# Minibinder design against sporulation protein YqfC from Anaerofustis

Target sequence: MKNFINDTKEKLTKSLQLPEEILLEKLNIEIMGNEKMNIINHKGIIFYSPENIRINTSSGLLSINGKDLLLSTLISEELIIEGQITSIEYII

Starting binder: SEAEEAAAIERLRRDIREMLKDKSKEEQERVMARLEEVLAAGEAEEIAREMIKNPDKISKQVFLIIYVEVINQ

Predicted complex (target, then binder):
């Protein structure tokens, strides 16, 4: 039984070659204090200003408000927002 | 001064071109054209003064404003 489970797990990992979060397109948001945010599996940036960023996601439109906001990446599944974050909300 | 402001705008152009290196030629042309429109529309003096104070931050902000606008058109 252990060999079967390990063999199946190894085949799935090799076959997919990607982390499970990316393959399932699951939105993941990590917030580090009020200064940094990491967003995985977003669906594109709709609007940027130093005070507001709006991001399309599988869970809806995400709006981040703050001051001196910057984006460190624009073309990957991972988006890093830095600055002073004051609020985070979904807009229906 | 006028000379400092002109140098700040040239740095802004250089910084934005560097941030565009990995983008398509079409995106590079559209961003640079949009930048020149913004500068010609009377924003150049304010942007230049902000560039003098904090060039790395301001060039990134201007780039991000324009680039996100371009990719959503």
């Amino acid at each position: 039984m252990k060999n079967f489970i390990n063999d199946t797990k190894e085949k799935l990992t090799k076959s997919l070659q990607l982390p499970e979060e990316i393959l399932l397109e699951k939105l993941n948001i990590e917030i580090m204090g009020n200064e940094k945010m990491n967003i995985i599996n977003h669906k594109g940036i709709i609007f940027y200003s130093p005070e507001n960023i709006r991001i399309n996601t599988s869970s809806g439109l995400l709006s981040i408000n703050g001051k001196d906001l910057l984006l460190s990446t624009l073309i990957s599944e991972e988006l890093i927002i830095e600055g002073q974050i004051t609020s985070i909300e979904y807009i229906i | 001064s006028e000379a400092e402001e002109a140098a700040a705008i040239e740095r802004l152009r250089r910084d934005i071109r560097e941030m565009l290196k990995d983008k398509s030629k079409e995106e590079q042309e559209r961003v640079m054209a949009r930048l020149e429109e913004v500068l010609a529309a009377g924003e150049a003096e304010e942007i230049a003064r902000e560039m003098i104070k904090n060039p790395d931050k301001i060039s990134k902000q201007v780039f991000l404003i324009i680039y996100v606008e371009v990719i959503n058109q």

All structures and binding effects here were computed rather than measured, so however plausible, they remain predictions.

## Helix 4 and the scaffold behind it

Step 1 mutated binder glutamine 61 to methionine and valine 68 to leucine, both in helix 4. Gln61 had rested on target Pro50, and Val68 on target Ile45, Phe47 and Tyr48. The pair was predicted to destabilize the complex severely and was dropped. No reliable binding mode emerged; leucine may have crowded the valine's site, but neither mutation was tested alone.

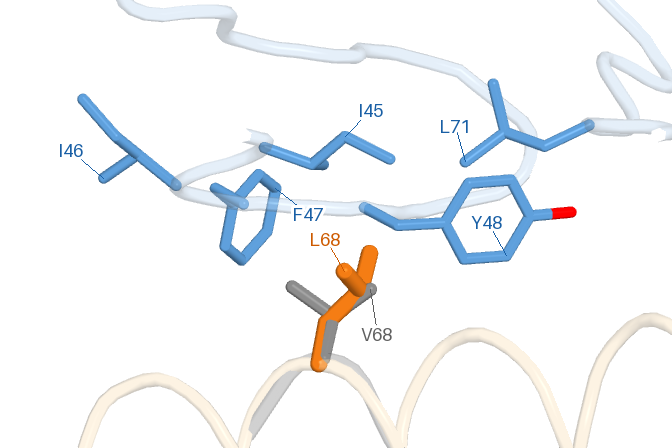
Valine 68 to leucine, overlaid on the earlier pose, with the old side chain gray, the new one orange and target residues, including Ile45, Phe47 and Tyr48, blue. Throughout, dashed lines are the polar contacts of just the one model drawn; a bond that most other predictions lack is treated as absent in the text.

Step 2 changed binder alanine 41 to serine, at a helix 2 position with no lasting target contact. This was computed to be favorable and became the current lead. Serine did not engage the target either, so contacts did not explain the gain.

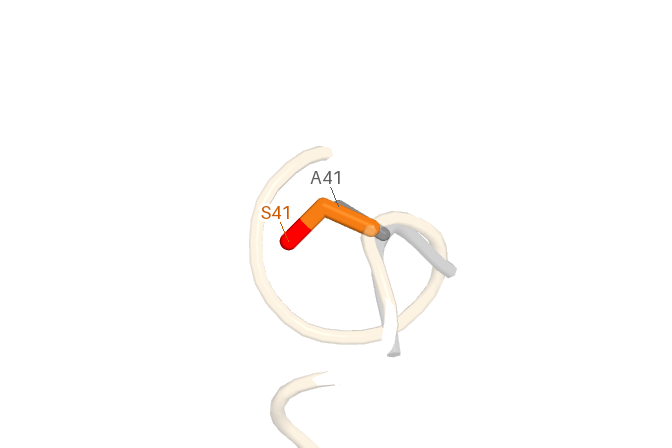
Alanine 41 to serine, with no target residue close enough to draw.

## The surface around target Tyr48 and Leu74

Step 3 combined binder glutamine 61 to glutamate with isoleucine 65 to leucine, replacing residues that touched target Pro50 and Tyr48, respectively. The variant greatly underperformed the current lead in silico. It could not be placed with confidence, perhaps because of the added charge or the altered shape beside Tyr48.

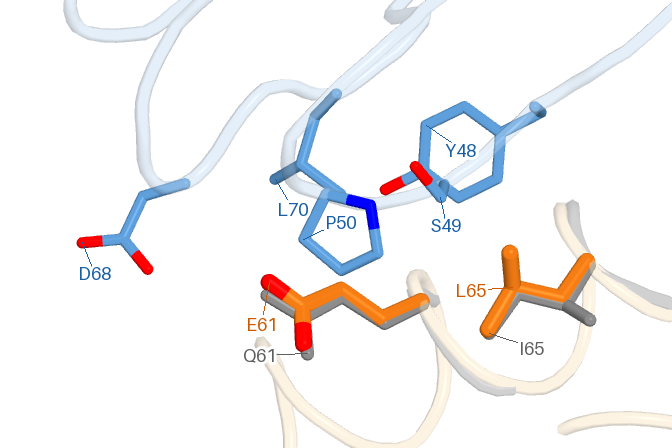
Glutamine 61 to glutamate and isoleucine 65 to leucine, overlaid near target Tyr48 and Pro50.

In step 4, binder leucine 64, nestled against target Tyr48, Leu70, Leu71 and Leu74, was mutated to asparagine. Predicted binding was far weaker. The model found no dependable arrangement, suggesting that in this sequence nothing made up for the lost hydrophobic packing.

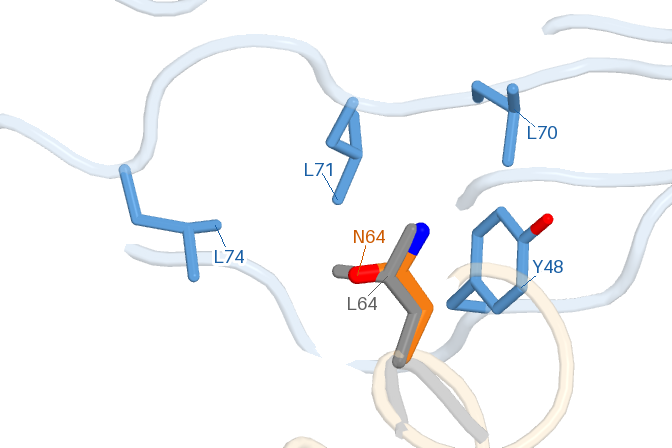
Leucine 64 to asparagine, overlaid near target Tyr48, Leu70, Leu71 and Leu74.

Step 5 took binder leucine 64 to tryptophan and valine 68 to tyrosine. Both original residues touched target Tyr48, with Leu64 also reaching the leucine patch and Val68 reaching Ile45 and Phe47. The combination was predicted to be highly deleterious. No convincing complex formed, possibly because the large rings did not fit.

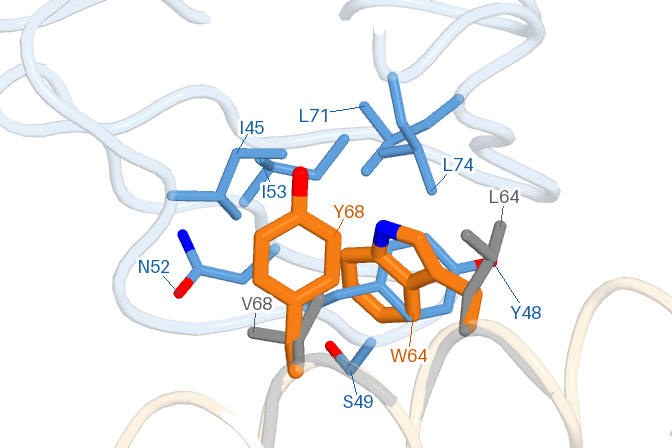
Leucine 64 to tryptophan and valine 68 to tyrosine, overlaid near target Ile45, Tyr48, Leu71 and Leu74.

Binder tyrosine 67, which lay against target Leu74, was changed to lysine in step 6. The computed effect was very unfavorable, and the binder's position became uncertain. A flexible, charged side chain probably covered the leucine less well than an aromatic ring.

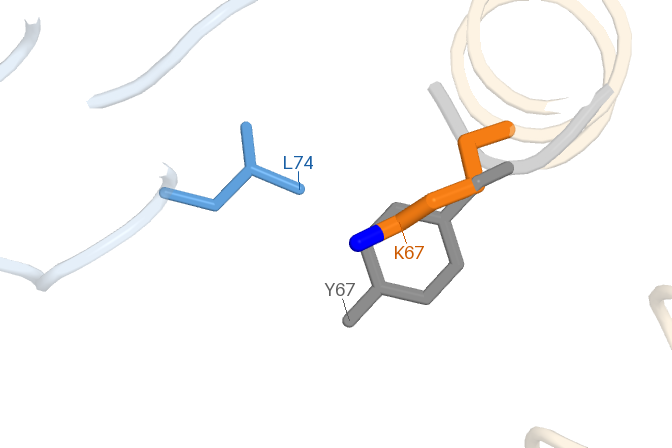
Tyrosine 67 to lysine, overlaid beside target Leu74.

Step 7 paired binder phenylalanine 63 to tyrosine with leucine 64 to isoleucine. Phe63 only grazed target Leu74, while Leu64 sat between target Tyr48 and the leucine patch. The mutations were predicted to destabilize the complex greatly, leaving no trustworthy contacts. Either the added hydroxyl or isoleucine's branching near the backbone could have disturbed the fit.

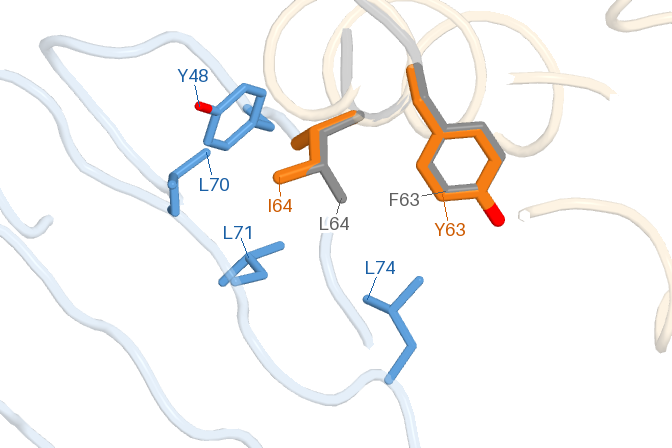
Phenylalanine 63 to tyrosine and leucine 64 to isoleucine, overlaid near target Tyr48, Leu71 and Leu74.

Step 8 mutated binder isoleucine 65, a packing partner of target Tyr48, to glutamate. This variant was predicted to bind much more weakly, so the step 2 design remained the current lead. No clear binding mode appeared; with Leu64 alongside, a charge may have been hard to accommodate.

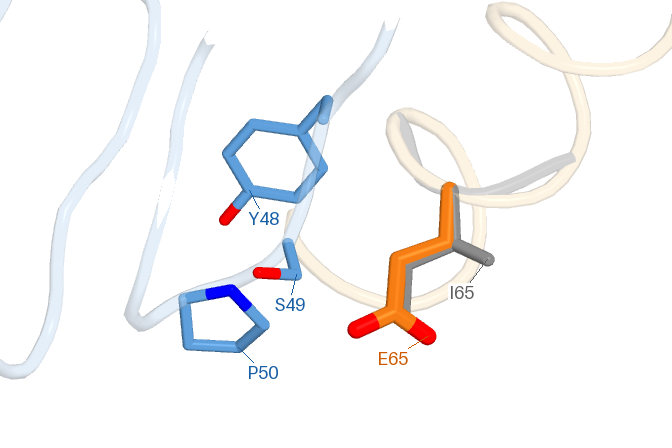
Isoleucine 65 to glutamate, overlaid near target Tyr48, Ser49 and Pro50.

Step 9 combined binder leucine 64 to asparagine with isoleucine 65 to glutamate. Both old residues leaned on target Tyr48, and Leu64 also on Leu70, Leu71 and Leu74. Although each mutation had fared badly alone, together they were predicted to stabilize the complex, and both entered the current lead.

Asn64 packed against target Tyr48 and Leu71 and hydrogen-bonded to the Leu71 backbone, while Glu65 kept the Tyr48 contact. Elsewhere, binder Lys23 gained a hydrogen bond to the backbone of target Leu74, and binder Phe63 settled onto that leucine. An amide can pair with free backbone groups on a strand, and Glu65 may have permitted that geometry, though the contacts did not reveal why each mutation needed the other.

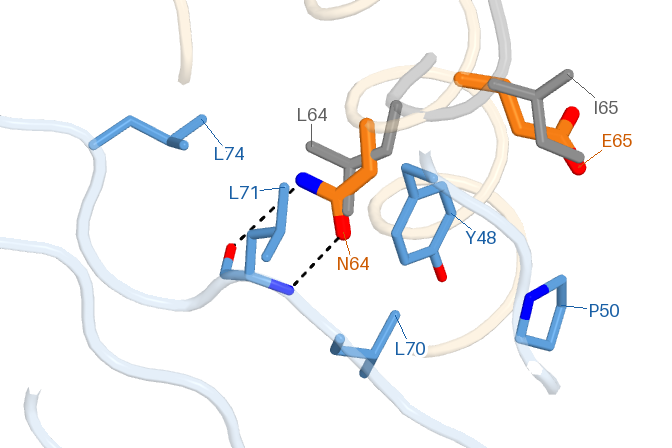
Leucine 64 to asparagine and isoleucine 65 to glutamate, with target Tyr48, Leu71 and Leu74.

## Target Leu71 and its neighbors

Step 10 changed binder asparagine 64, which touched target Tyr48 and bonded to the Leu71 backbone, to phenylalanine. The mutation was computed to be strongly unfavorable and gave no credible complex. The ring could not supply that hydrogen bond and was probably too bulky.

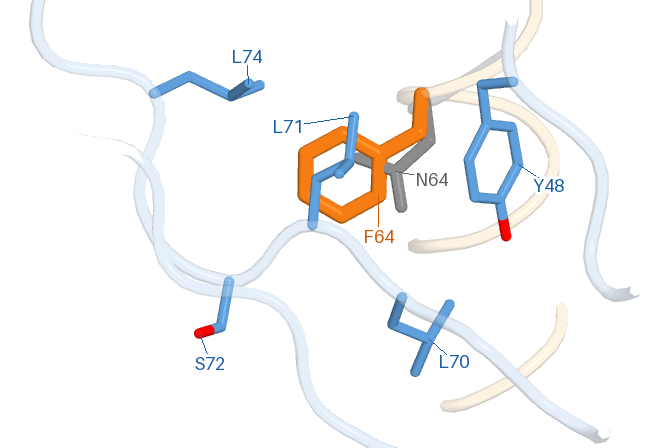
Asparagine 64 to phenylalanine, overlaid near target Tyr48, Leu71 and Leu74.

In step 11, binder glutamine 61 went to valine and asparagine 64 to tryptophan. The former had contacted target Pro50, the latter Tyr48 and Leu71. In silico, the variant underperformed by a wide margin and lacked a well-defined position. Crowding at 64 would fit the earlier aromatic results, although valine, a poor helix former, may have contributed.

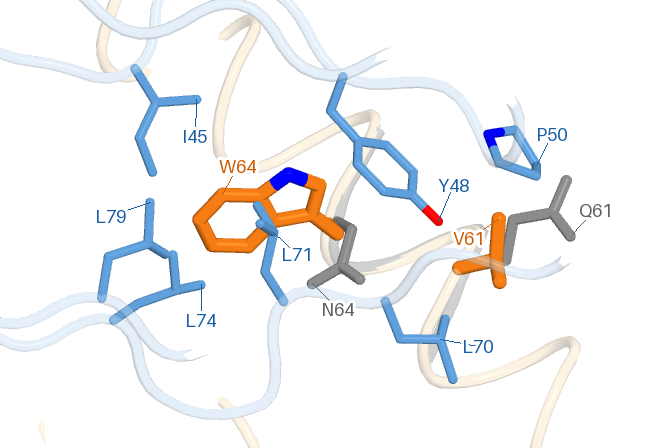
Glutamine 61 to valine and asparagine 64 to tryptophan, overlaid near target Tyr48, Pro50 and Leu71.

Step 12 mutated binder glutamate 65, lying on target Tyr48, to glutamine. The change was predicted to be roughly neutral and was not kept. Gln65 still met Tyr48, but binder Lys23 lost its hydrogen bond to target Leu74 and Phe63 its packing there. Neither those contacts nor the negative charge seemed essential.

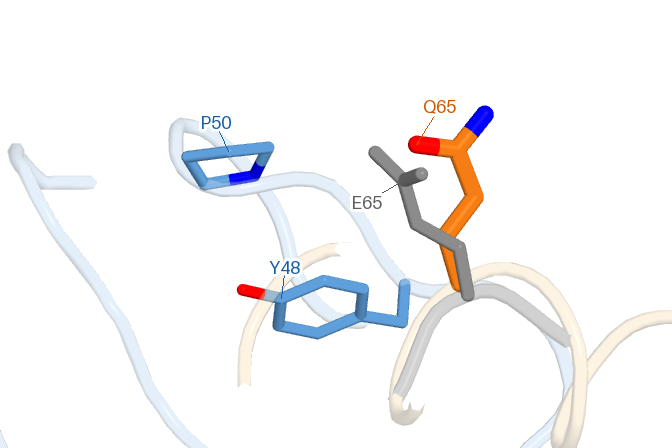
Glutamate 65 to glutamine, beside target Tyr48 and Pro50.

Step 13 took the same Tyr48 partner, binder glutamate 65, to tryptophan. The variant was predicted to bind more weakly. Trp65 also rested on target Tyr48, so the contacts offered no clear explanation; extra bulk apparently brought no advantage.

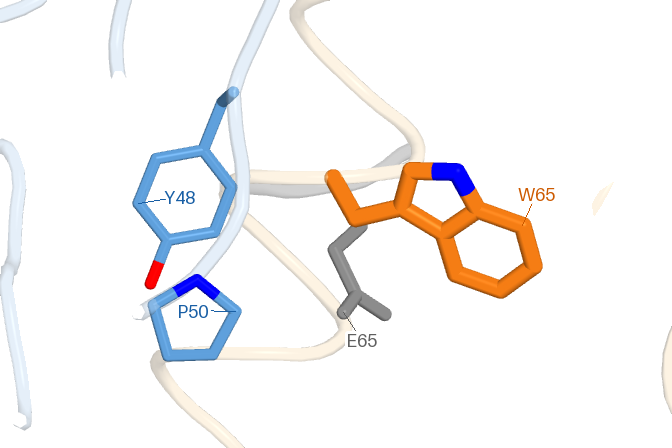
Glutamate 65 to tryptophan, beside target Tyr48 and Pro50.

## The ends of the contact surface and the supporting helices

Binder lysine 60, which lay across target Leu70, was mutated to glutamate in step 14. The charge reversal was predicted to be severely deleterious, with no reliable placement. Glutamate offered a shorter nonpolar stem for packing and might also have been repelled by target Asp68.

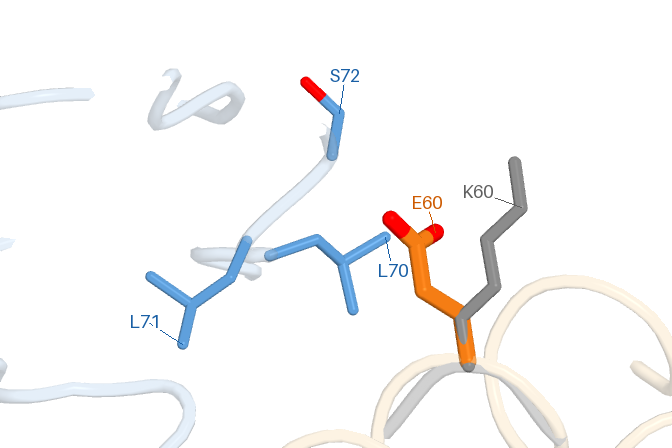
Lysine 60 to glutamate, overlaid near target Leu70, Leu71 and Ser72.

Step 15 changed binder lysine 60 to valine and valine 68 to methionine. Lys60 had covered target Leu70, and Val68 target Ile45, Phe47 and Tyr48. Computed binding weakened sharply, and no binding mode stood out. Shorter reach at 60 or excess length at 68 could have been responsible.

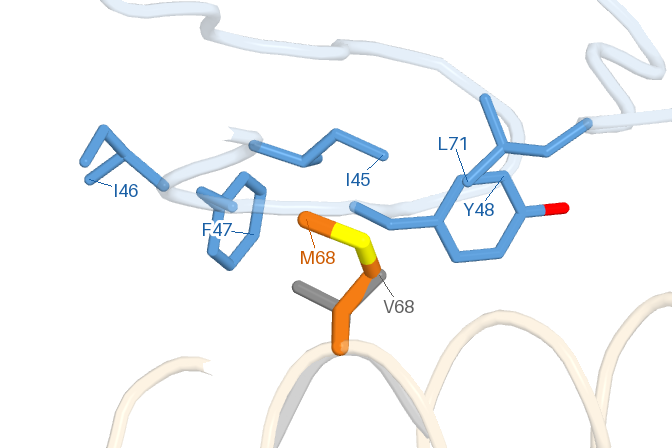
Valine 68 to methionine, overlaid near target Ile45, Phe47 and Tyr48.

Step 16 combined binder phenylalanine 63 to tryptophan with asparagine 72 to tyrosine. Phe63 had rested on target Leu74, while Asn72 touched target Ile46 and hydrogen-bonded to the Ile45 backbone. The pair was predicted to destabilize the complex greatly. The binder shifted: Trp63 only brushed Leu74, Tyr72 lay against target Gly44 and Ile45, and binder Gln73 bonded to the Ile46 backbone. The larger rings may have displaced the helix, with the new bond failing to offset the losses.

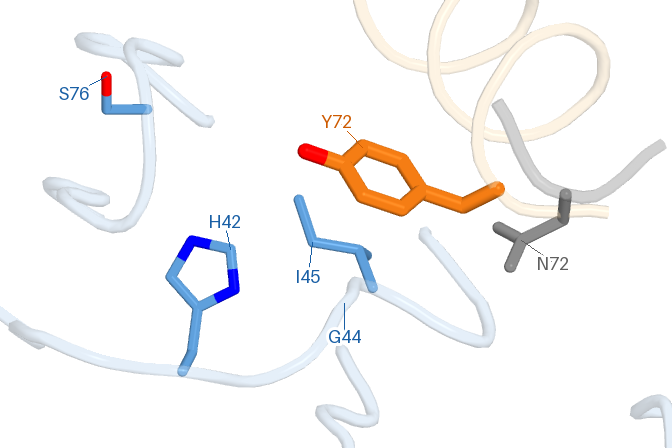
Asparagine 72 to tyrosine, with the old binder laid onto the new pose near target His42, Gly44 and Ile45.

Step 17 mutated binder glutamate 4 to alanine in helix 1 and glutamate 27 to leucine in helix 2. Neither glutamate had a persistent target contact. The variant outperformed the current lead in silico, and both mutations were kept. The new residues made no lasting contacts either; reduced negative charge or a steadier fold might have helped, but neither mutation could be credited alone.

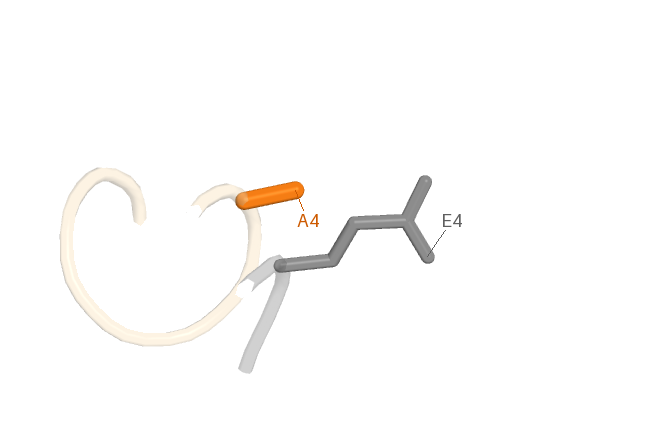
Glutamate 4 to alanine, with no target residue close enough to draw.

## The whole interface

The step 17 design was the best overall and was predicted to bind far more tightly than the start. It carried Ala4, Leu27, Ser41, Asn64 and Glu65.

Final binder: SEAAEAAAIERLRRDIREMLKDKSKELQERVMARLEEVLASGEAEEIAREMIKNPDKISKQVFNEIYVEVINQ

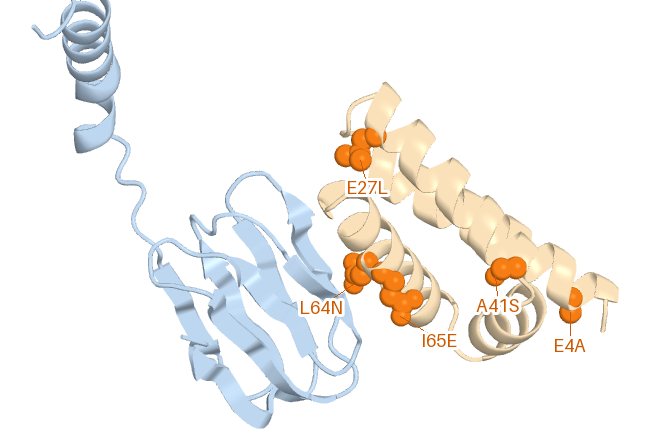
The final complex, with the target pale blue, the binder pale orange and side chains that differ from the start as orange spheres.

The predictions favored a binder whose helix 4 combined close packing with hydrogen bonds to the target's backbone. Packing came from a compact Val68 against target Ile45, Phe47 and Tyr48, and from aromatic Phe63 and Tyr67 against target Leu74. Small amides supplied hydrogen bonds, from Asn64 to target Leu71 and from Asn72 to target Ile45 and Ile46. Asn64 was favored only beside a polar residue at 65, either glutamate or glutamine, lying on target Tyr48. Around this center, binder Gln61 met Pro50, Lys60 covered Leu70, Lys57 formed a salt bridge with Asp68, and Lys23 reached from a loop to the Leu74 backbone.

The predictions argued against aromatic residues at binder positions 64 and 65, lysine at 67, glutamate at 60, and making only one of 64 and 65 polar. Larger residues at 63, 68 and 72 and replacements for Gln61 were also disfavored, although these were tested only in double mutants.